Researcher: How does a nanobody grip helices where greasy leucine and phenylalanine side chains lie among charged and amide groups that prefer water? That is the problem posed by our target, a Trigger factor C-terminal domain-containing protein from Candidatus Nomurabacteria.

The target sequence is: MSNDIKNLSVDEMVDQFISQLVVEAEMDKDLEEDVLNQLKSDLRERLENRINAVILSQISENKLEEFEKLLNTGDKNTTQAFCSENIPNLNELIASEFLEFRNRYISQLK

The starting nanobody is: QVQLQESGGGLVQPGGSLRLSCAASGLTSRFNPMSWYRQAPGKERELVATTKNIVGSTQYADSVKGRFTISRDNAKNTVSLQMNSLKPEDTAVYYCNLKVFRRSGSKDYWGQGTQVTVSS

Predicted structure:
């Protein structure tokens, strides 16, 4: 697990987590490369949707218009800074979603 | 209630272009991503393109990269798919999708689809 996780964008944290999850589940040893890449893509989409839902639930109603305008610019750095400023426990919330996602996924393999 | 209406499908020759459009009504959240999927006869529905969101960038299926462009007009709550350099393999029913985020997962809303046929 990377010691630099707190220096990563949320997108990068998701990518790293998905890569580590498939290794933990030993899917990288069991699947052809193209099948493994499709699995990673499916898992990433599911996890992204969960994190997006959490972020939206934490942004106060009176800041949603500003947030939409930032998203429409396409500037990921500015959007991430807005989220960090307006969701003080953002990294903890993301870590909790990662753990829950991992536990569900591993449970389904049994 | 959420309603999605696709338009712009049709018959086109290989190498041609079409522009699909989808208007969403009912649910007006500006944060719900919109996507295009397609389903060819005898195949499963597959993602073609999805709009950028808070987490996650604009994505395209490998088979359409460089040829298709997804765009969104949040003011009109409309997503479009510009399809260039069309191939017979692009023949399919194209579906508009709107995804509503939830903690336990997302809920998807689908349009009725629009047929795209690429044939000489």
């Amino acid at each position: 697990m990377s010691n630099d996780i707190k220096n990563l964008s949320v997108d990068e944290m998701v990518d790293q987590f998905i890569s580590q999850l498939v290794v933990e589940a030993e899917m990288d040893k069991d699947l052809e490369e193209d099948v493994l890449n499709q699995l990673k893509s499916d898992l990433r989409e599911r996890l992204e949707n969960r994190i997006n839902a959490v972020i939206l639930s934490q942004i106060s109603e009176n800041k949603l218009e500003e947030f939409e305008k930032l998203l429409n610019t396409g500037d990921k750095n500015t959007t991430q800074a807005f989220c960090s400023e307006n969701i003080p426990n953002l990294n903890e919330l993301i870590a909790s979603e990662f753990l829950e996602f991992r536990n569900r996924y591993i449970s389904q393999l049994k | 209630q959420v309603q999605l209406q696709e338009s712009g499908g049709g018959l086109v020759q290989p190498g041609g272009s079409l522009r699909l459009s989808c208007a969403a009504s009912g649910l007006t959240s500006r944060f719900n991503p919109m996507s295009w999927y397609r389903q060819a006869p005898g195949k499963e529905r597959e993602l073609v393109a999805t709009t950028k969101n808070i987490v996650g960038s604009t994505q395209y299926a490998d088979s359409v990269k460089g040829r298709f462009t997804i765009s969104r007009d949040n003011a009109k709550n409309t997503v479009s798919l510009q399809m260039n350099s069309l191939k017979p393999e692009d023949t399919a029913v194209y579906y508009c999708n709107l995804k509503v985020f939830r903690r336990s997962g997302s809920k998807d809303y689908w349009g009725q689809g629009t047929q795209v046929t690429v044939s000489s």

Modeller: It has to cover nonpolar surface while giving buried polar groups partners. All structures and outcomes here come from computation, not measurement. Numbering runs sequentially along each chain, without an antibody scheme. Each candidate mutates the baseline, the best nanobody so far.

Researcher: What does p.Phe31Leu/p.Ile54Leu do? In CDR1, Phe31 lies against target Leu56, Leu64, Phe67, Glu68 and Leu71. In CDR2, Ile54 shares much of that patch and also meets target Asn52, Ile55 and Lys76.

Modeller: It is predicted to be deleterious, with no reliable pose. Both replacements stay hydrophobic, so shape may matter here.

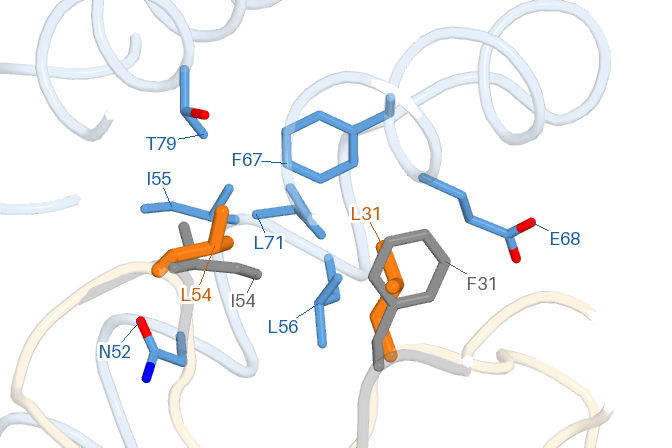
Binder p.Phe31Leu/p.Ile54Leu near target Leu56, Phe67 and Leu71, with old side chains gray, new ones orange and target residues blue. Only one of the repeated predictions is pictured each time, with dashes for its possible hydrogen bonds; a bond that most other predictions lack is treated as absent in the text.

Researcher: And p.Arg30Phe/p.Ser57Asp? Arg30 touches target Leu64 and forms a salt bridge with Glu68; Ser57 grazes target Asp11 and Lys76.

Modeller: The modelled interaction gets weaker and the placement uncertain. Losing the bridge or putting an acid near target Asp11 could be responsible.

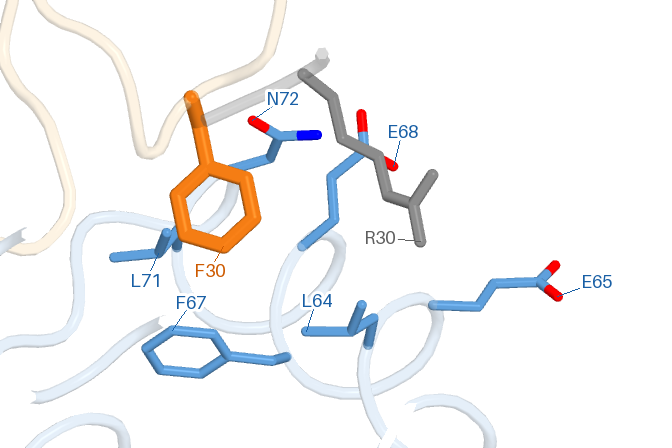
Binder p.Arg30Phe, overlaid on the baseline pose, near target Leu64 and Glu68.

Researcher: What about p.Lys52Pro/p.Asn53Leu in CDR2? Lys52 rests on target Gly74, and Asn53 has a backbone hydrogen bond with target Lys76.

Modeller: It comes out ahead in the prediction and becomes the baseline. Pro52 brushes target Lys76, while Leu53 packs against target Asn52. Proline may stiffen the loop, but neither mutation is isolated.

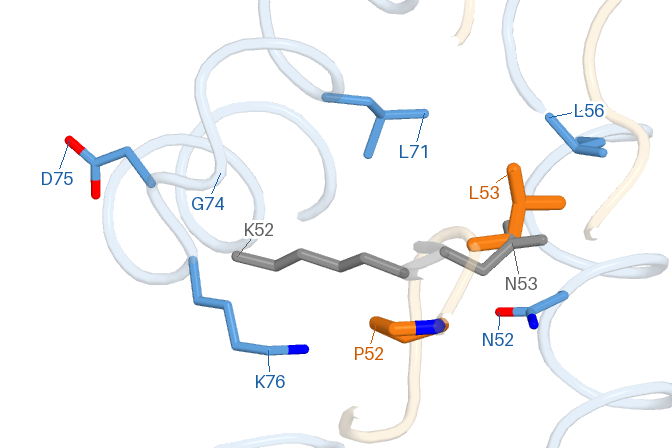
Binder p.Lys52Pro/p.Asn53Leu near target Asn52, Gly74 and Lys76.

Researcher: Take p.Leu53Arg/p.Phe101Tyr. Leu53 meets target Asn52, and Phe101 in CDR3 covers target Asn49, Asn52 and Ala53.

Modeller: It is predicted to be neutral, so the baseline stays. Arg53 hydrogen-bonds to target Asn72; Tyr101 bonds to target Asn49 and Asn52 and reaches Leu56. The new bonds may only repay the cost of displacing water.

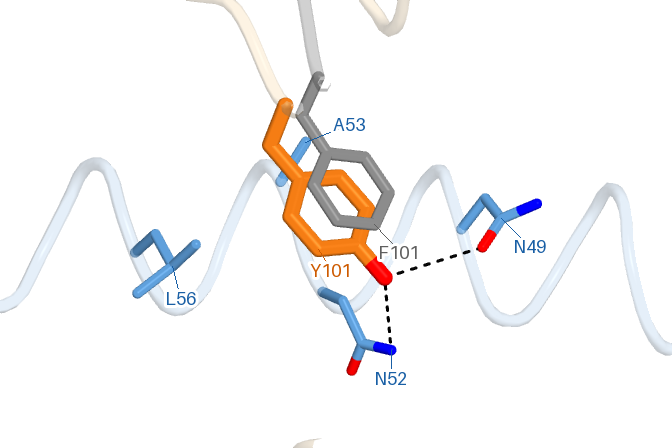
Binder p.Phe101Tyr near target Asn49, Asn52, Ala53 and Leu56.

Researcher: How does p.Phe31Lys/p.Phe101Tyr fare? Phe31 sits on the target's leucine-rich patch, Phe101 by its two asparagines.

Modeller: It is predicted to bind far worse, without a credible pose. Tyr101 is tolerated in the previous candidate, so I suspect the charge brought onto a greasy surface by Lys31.

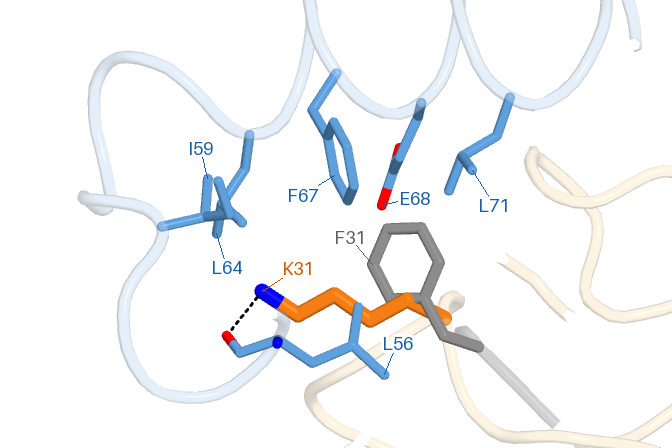
Binder p.Phe31Lys near target Leu56, Leu64, Phe67 and Leu71.

Researcher: And p.Leu53Arg/p.Arg103Leu? Leu53 leans on target Asn52, while Arg103 has no stable partner in this baseline.

Modeller: This pair falls behind in the prediction and has no dependable pose. The old contacts don't explain why.

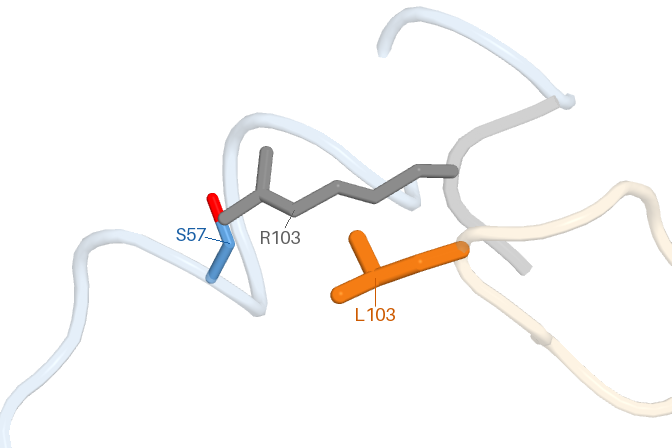
Binder p.Arg103Leu, overlaid on the baseline pose, near target Ser57.

Researcher: What of p.Pro52Trp/p.Gly56Ser? Pro52 skims target Lys76, and Gly56 makes backbone hydrogen bonds with target Asp11 and Lys76.

Modeller: The modelled interaction gets much weaker, and the pose is unresolved. Tryptophan may crowd the loop, or serine may disturb a backbone shape that glycine permits.

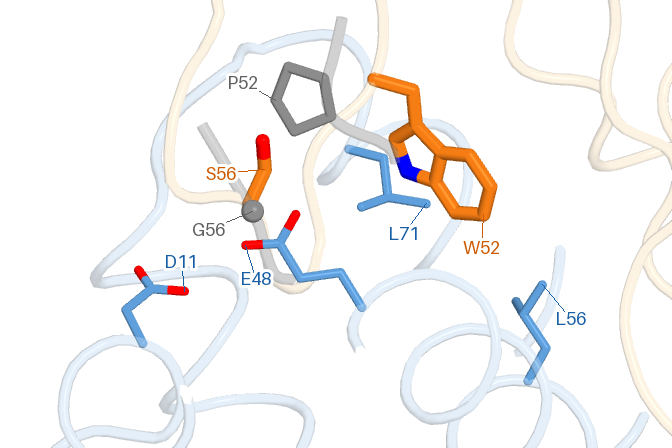
Binder p.Pro52Trp/p.Gly56Ser near target Asp11, Glu48, Leu56 and Leu71.

Researcher: Consider p.Phe31Leu/p.Ser106Arg. Phe31 spans target Leu56 and Phe67, while Ser106 only brushes target Asn49.

Modeller: It is predicted to be strongly deleterious, with no trustworthy placement. Leucine may underfill the ring's space, though the bulky arginine could contribute.

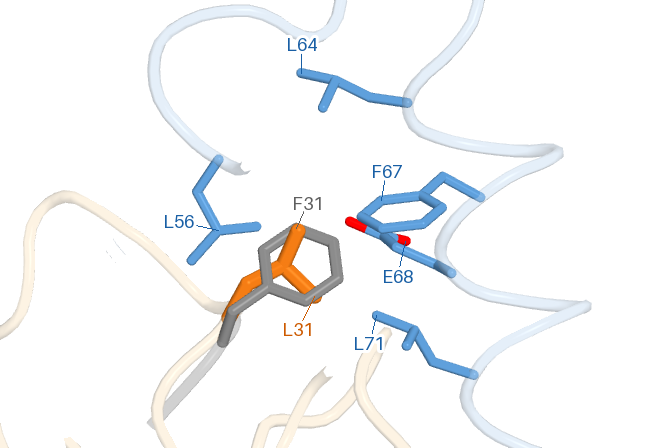
Binder p.Phe31Leu near target Leu56, Leu64, Phe67 and Leu71.

Researcher: What happens with p.Val55Leu/p.Lys99Arg? Val55 nestles against target Val10, Asp11 and Glu48, with a backbone bond to Asn52. Lys99 lies along target Asn49.

Modeller: It comes out far behind in the prediction, lacking a convincing pose. Both mutations keep their chemistry but add bulk, which either position may be unable to accommodate.

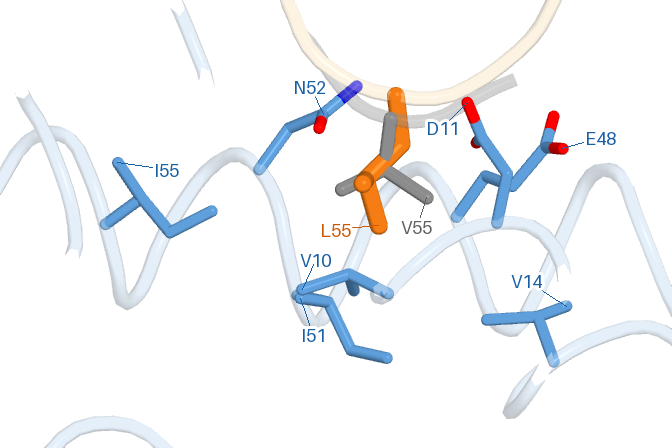
Binder p.Val55Leu near target Val10, Asp11, Glu48 and Asn52.

Researcher: And p.Leu53Val/p.Lys99Asn, where the old residues contact target Asn52 and Asn49 respectively?

Modeller: It is predicted to bind worse. Val53 just reaches target Asn52 and Leu71, Asn99 hardly meets target Asn49, and binder Phe101 loses its packing on target Asn52. The shorter side chains probably leave a looser fit.

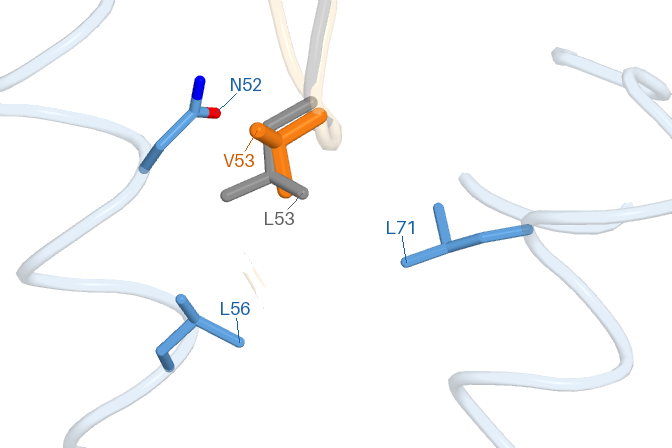
Binder p.Leu53Val near target Asn52, Leu56 and Leu71.

Researcher: How about p.Gly56Lys/p.Lys99Arg? Gly56 links target Asp11 and Lys76 through its backbone, and Lys99 touches target Asn49.

Modeller: The modelled interaction weakens sharply, leaving no reliable pose. Position 56 may lack room for a side chain, but Arg99 is also a recurring suspect.

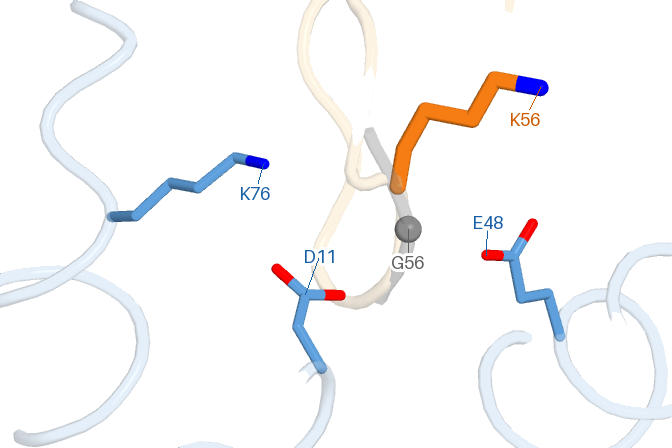
Binder p.Gly56Lys near target Asp11, Glu48 and Lys76.

Researcher: What does p.Phe31Leu/p.Ile54Leu do on this baseline? Both old residues still cover target Leu56, Phe67 and Leu71.

Modeller: It is predicted to bind much worse, again without a settled pose. The altered CDR2 apparently does not relax the patch's shape requirements.

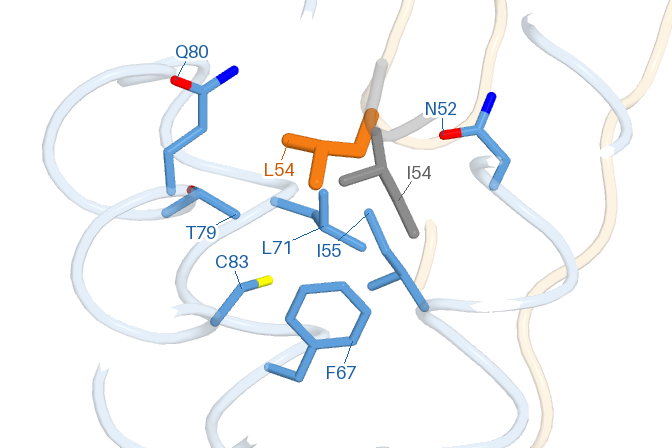
Binder p.Ile54Leu near target Asn52, Ile55, Phe67 and Leu71.

Researcher: And p.Arg30Lys/p.Leu53Asn? Arg30 pairs with target Glu68, and Leu53 rests against target Asn52.

Modeller: The prediction puts it far behind, with its placement uncertain. Lysine keeps the charge but lacks arginine's broad hydrogen-bonding head. Restoring asparagine may also forfeit packing.

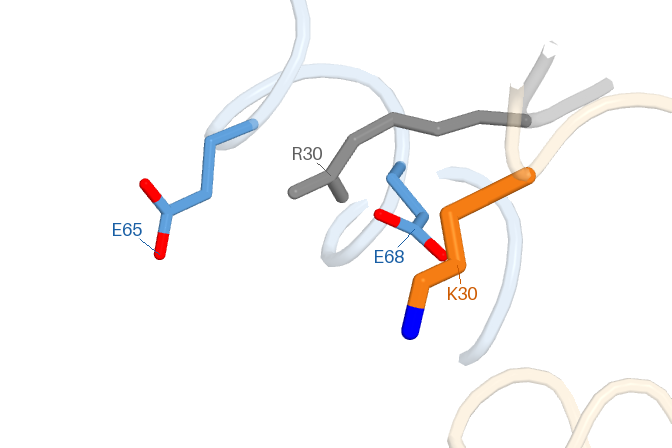
Binder p.Arg30Lys, overlaid on the baseline pose, near target Glu65 and Glu68.

Researcher: Take p.Phe101Leu/p.Arg102Pro. Phe101 covers target Asn49, Asn52 and Ala53; Arg102 has no lasting contact.

Modeller: The modelled interaction is essentially unchanged, and the baseline stays. Leu101 covers the same residues and Pro102 finds no partner, suggesting that position 101 can manage without a ring.

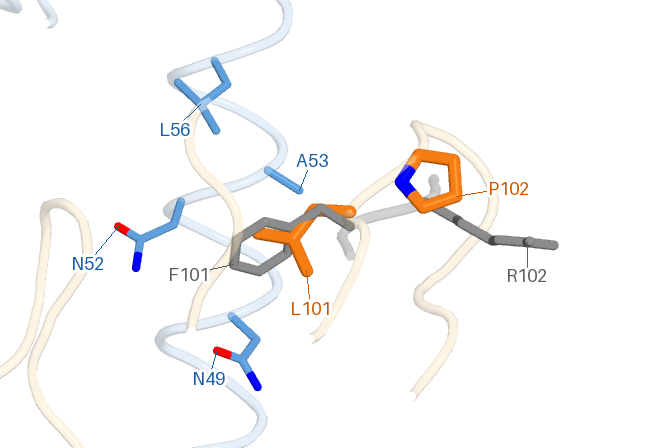
Binder p.Phe101Leu/p.Arg102Pro near target Asn49, Asn52 and Ala53.

Researcher: What about p.Phe101Tyr/p.Arg103Leu? Phe101 has those same contacts, and Arg103 holds nothing steadily.

Modeller: It is predicted to be beneficial and becomes the baseline. Tyr101 adds target Leu56 and a hydrogen bond to target Asn52. Leu103 packs against target Ala53, Val54 and Ser57, with a backbone bond to Arg50. Binder Leu53 trades target Asn52 for a backbone bond to Lys76, and binder Arg30 loses packing on target Glu68. Broader helix coverage plausibly helps, though neither mutation brings a gain in its earlier pairings.

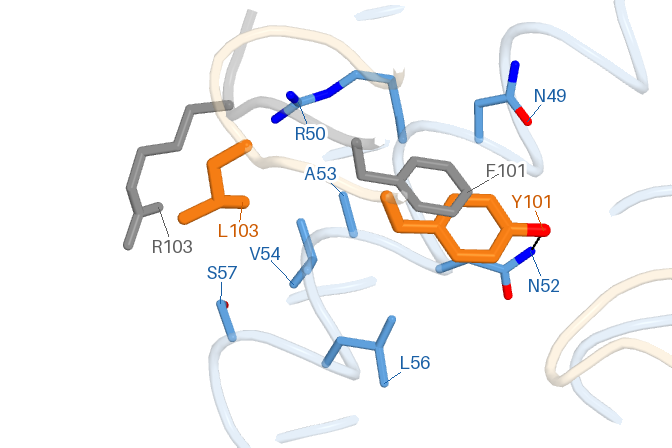
Binder p.Phe101Tyr/p.Arg103Leu near target Arg50, Asn52, Ala53, Val54 and Ser57.

Researcher: And p.Phe31Lys/p.Lys107Tyr? Phe31 now rests on target Leu56 and Leu71, while Lys107 has no steady partner.

Modeller: It is predicted to be highly deleterious, with no credible pose. Lysine again seems a poor match for the target's leucines.

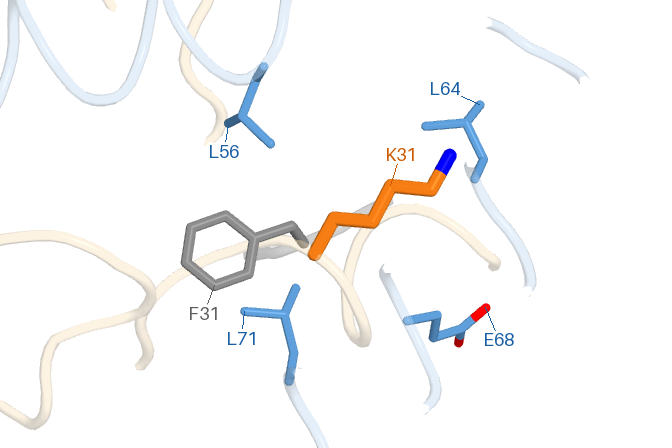
Binder p.Phe31Lys near target Leu56, Leu64, Glu68 and Leu71.

Researcher: How does p.Arg102Gly/p.Leu103Met fare? Arg102 grazes target Ala53, and Leu103 engages target Arg50, Ala53, Val54 and Ser57.

Modeller: The modelled interaction gets weaker. Neither new residue holds a contact, and binder Leu53 loses its bond to target Lys76. Glycine and methionine may leave the loop too flexible.

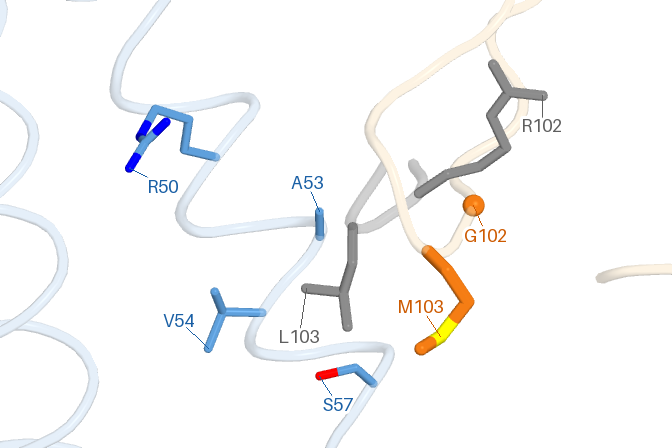
Binder p.Arg102Gly/p.Leu103Met near target Arg50, Ala53, Val54 and Ser57.

Researcher: What of p.Leu53Arg/p.Lys107Tyr? Leu53 has its backbone bond to target Lys76, and Lys107 remains unpartnered.

Modeller: It is predicted to bind far better and becomes the baseline. Yet Arg53 only skims target Leu71 and Lys76, and Tyr107 has no stable contact. Binder Pro52 gains packing on target Leu71 and Asn72, and binder Arg30 regains it on target Glu68. Binder Ile54 and Asn74 lose hydrogen bonds to target Lys76 and Asn72 respectively. The loops may settle differently, but the contacts don't explain so large a gain, and Arg53's earlier pairings show no benefit.

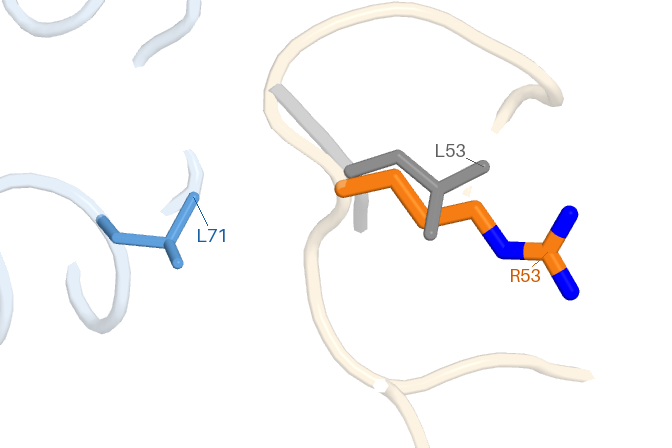
Binder p.Leu53Arg near target Leu71.

Researcher: Which design is best overall?

Modeller: That one, with a confident modelled interface and much better predicted binding than the start. It carries p.Lys52Pro/p.Asn53Arg/p.Phe101Tyr/p.Arg103Leu/p.Lys107Tyr.

Its sequence is: QVQLQESGGGLVQPGGSLRLSCAASGLTSRFNPMSWYRQAPGKERELVATTPRIVGSTQYADSVKGRFTISRDNAKNTVSLQMNSLKPEDTAVYYCNLKVYRLSGSYDYWGQGTQVTVSS

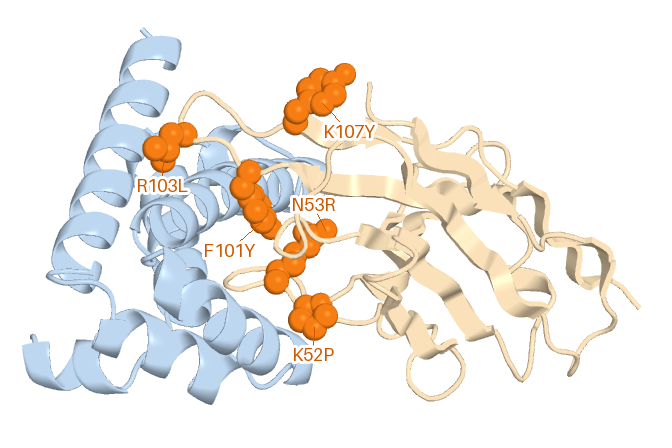
The final complex, target pale blue and binder pale orange, with side chains that differ from the start as orange spheres.

Researcher: So what does this target want from a binder?

Modeller: The predictions favor binder Phe31 and Ile54 on the hydrophobic patch around target Leu56 and Phe67, with compact Pro52 beside target Leu71. They favor small Val55 by target Val10, and Gly56 offering its backbone to target Asp11 and Lys76. Binder Arg30 and Lys99 supply positive partners for target Glu68 and Glu45. In CDR3, they favor Tyr101, which both packs and hydrogen-bonds at target Asn52, together with nonpolar Leu103 over target Ala53 and Val54. Binder Arg53 and Tyr107 are favored as a pair in this setting.

They argue against charge or a smaller side chain at binder position 31, extra bulk at 55 and 56, and a floppier CDR3 tip. Even conservative swaps at 30, 54 and 99 appear only in candidates that fall behind. Because every mutation comes paired, these preferences remain inferences about combinations.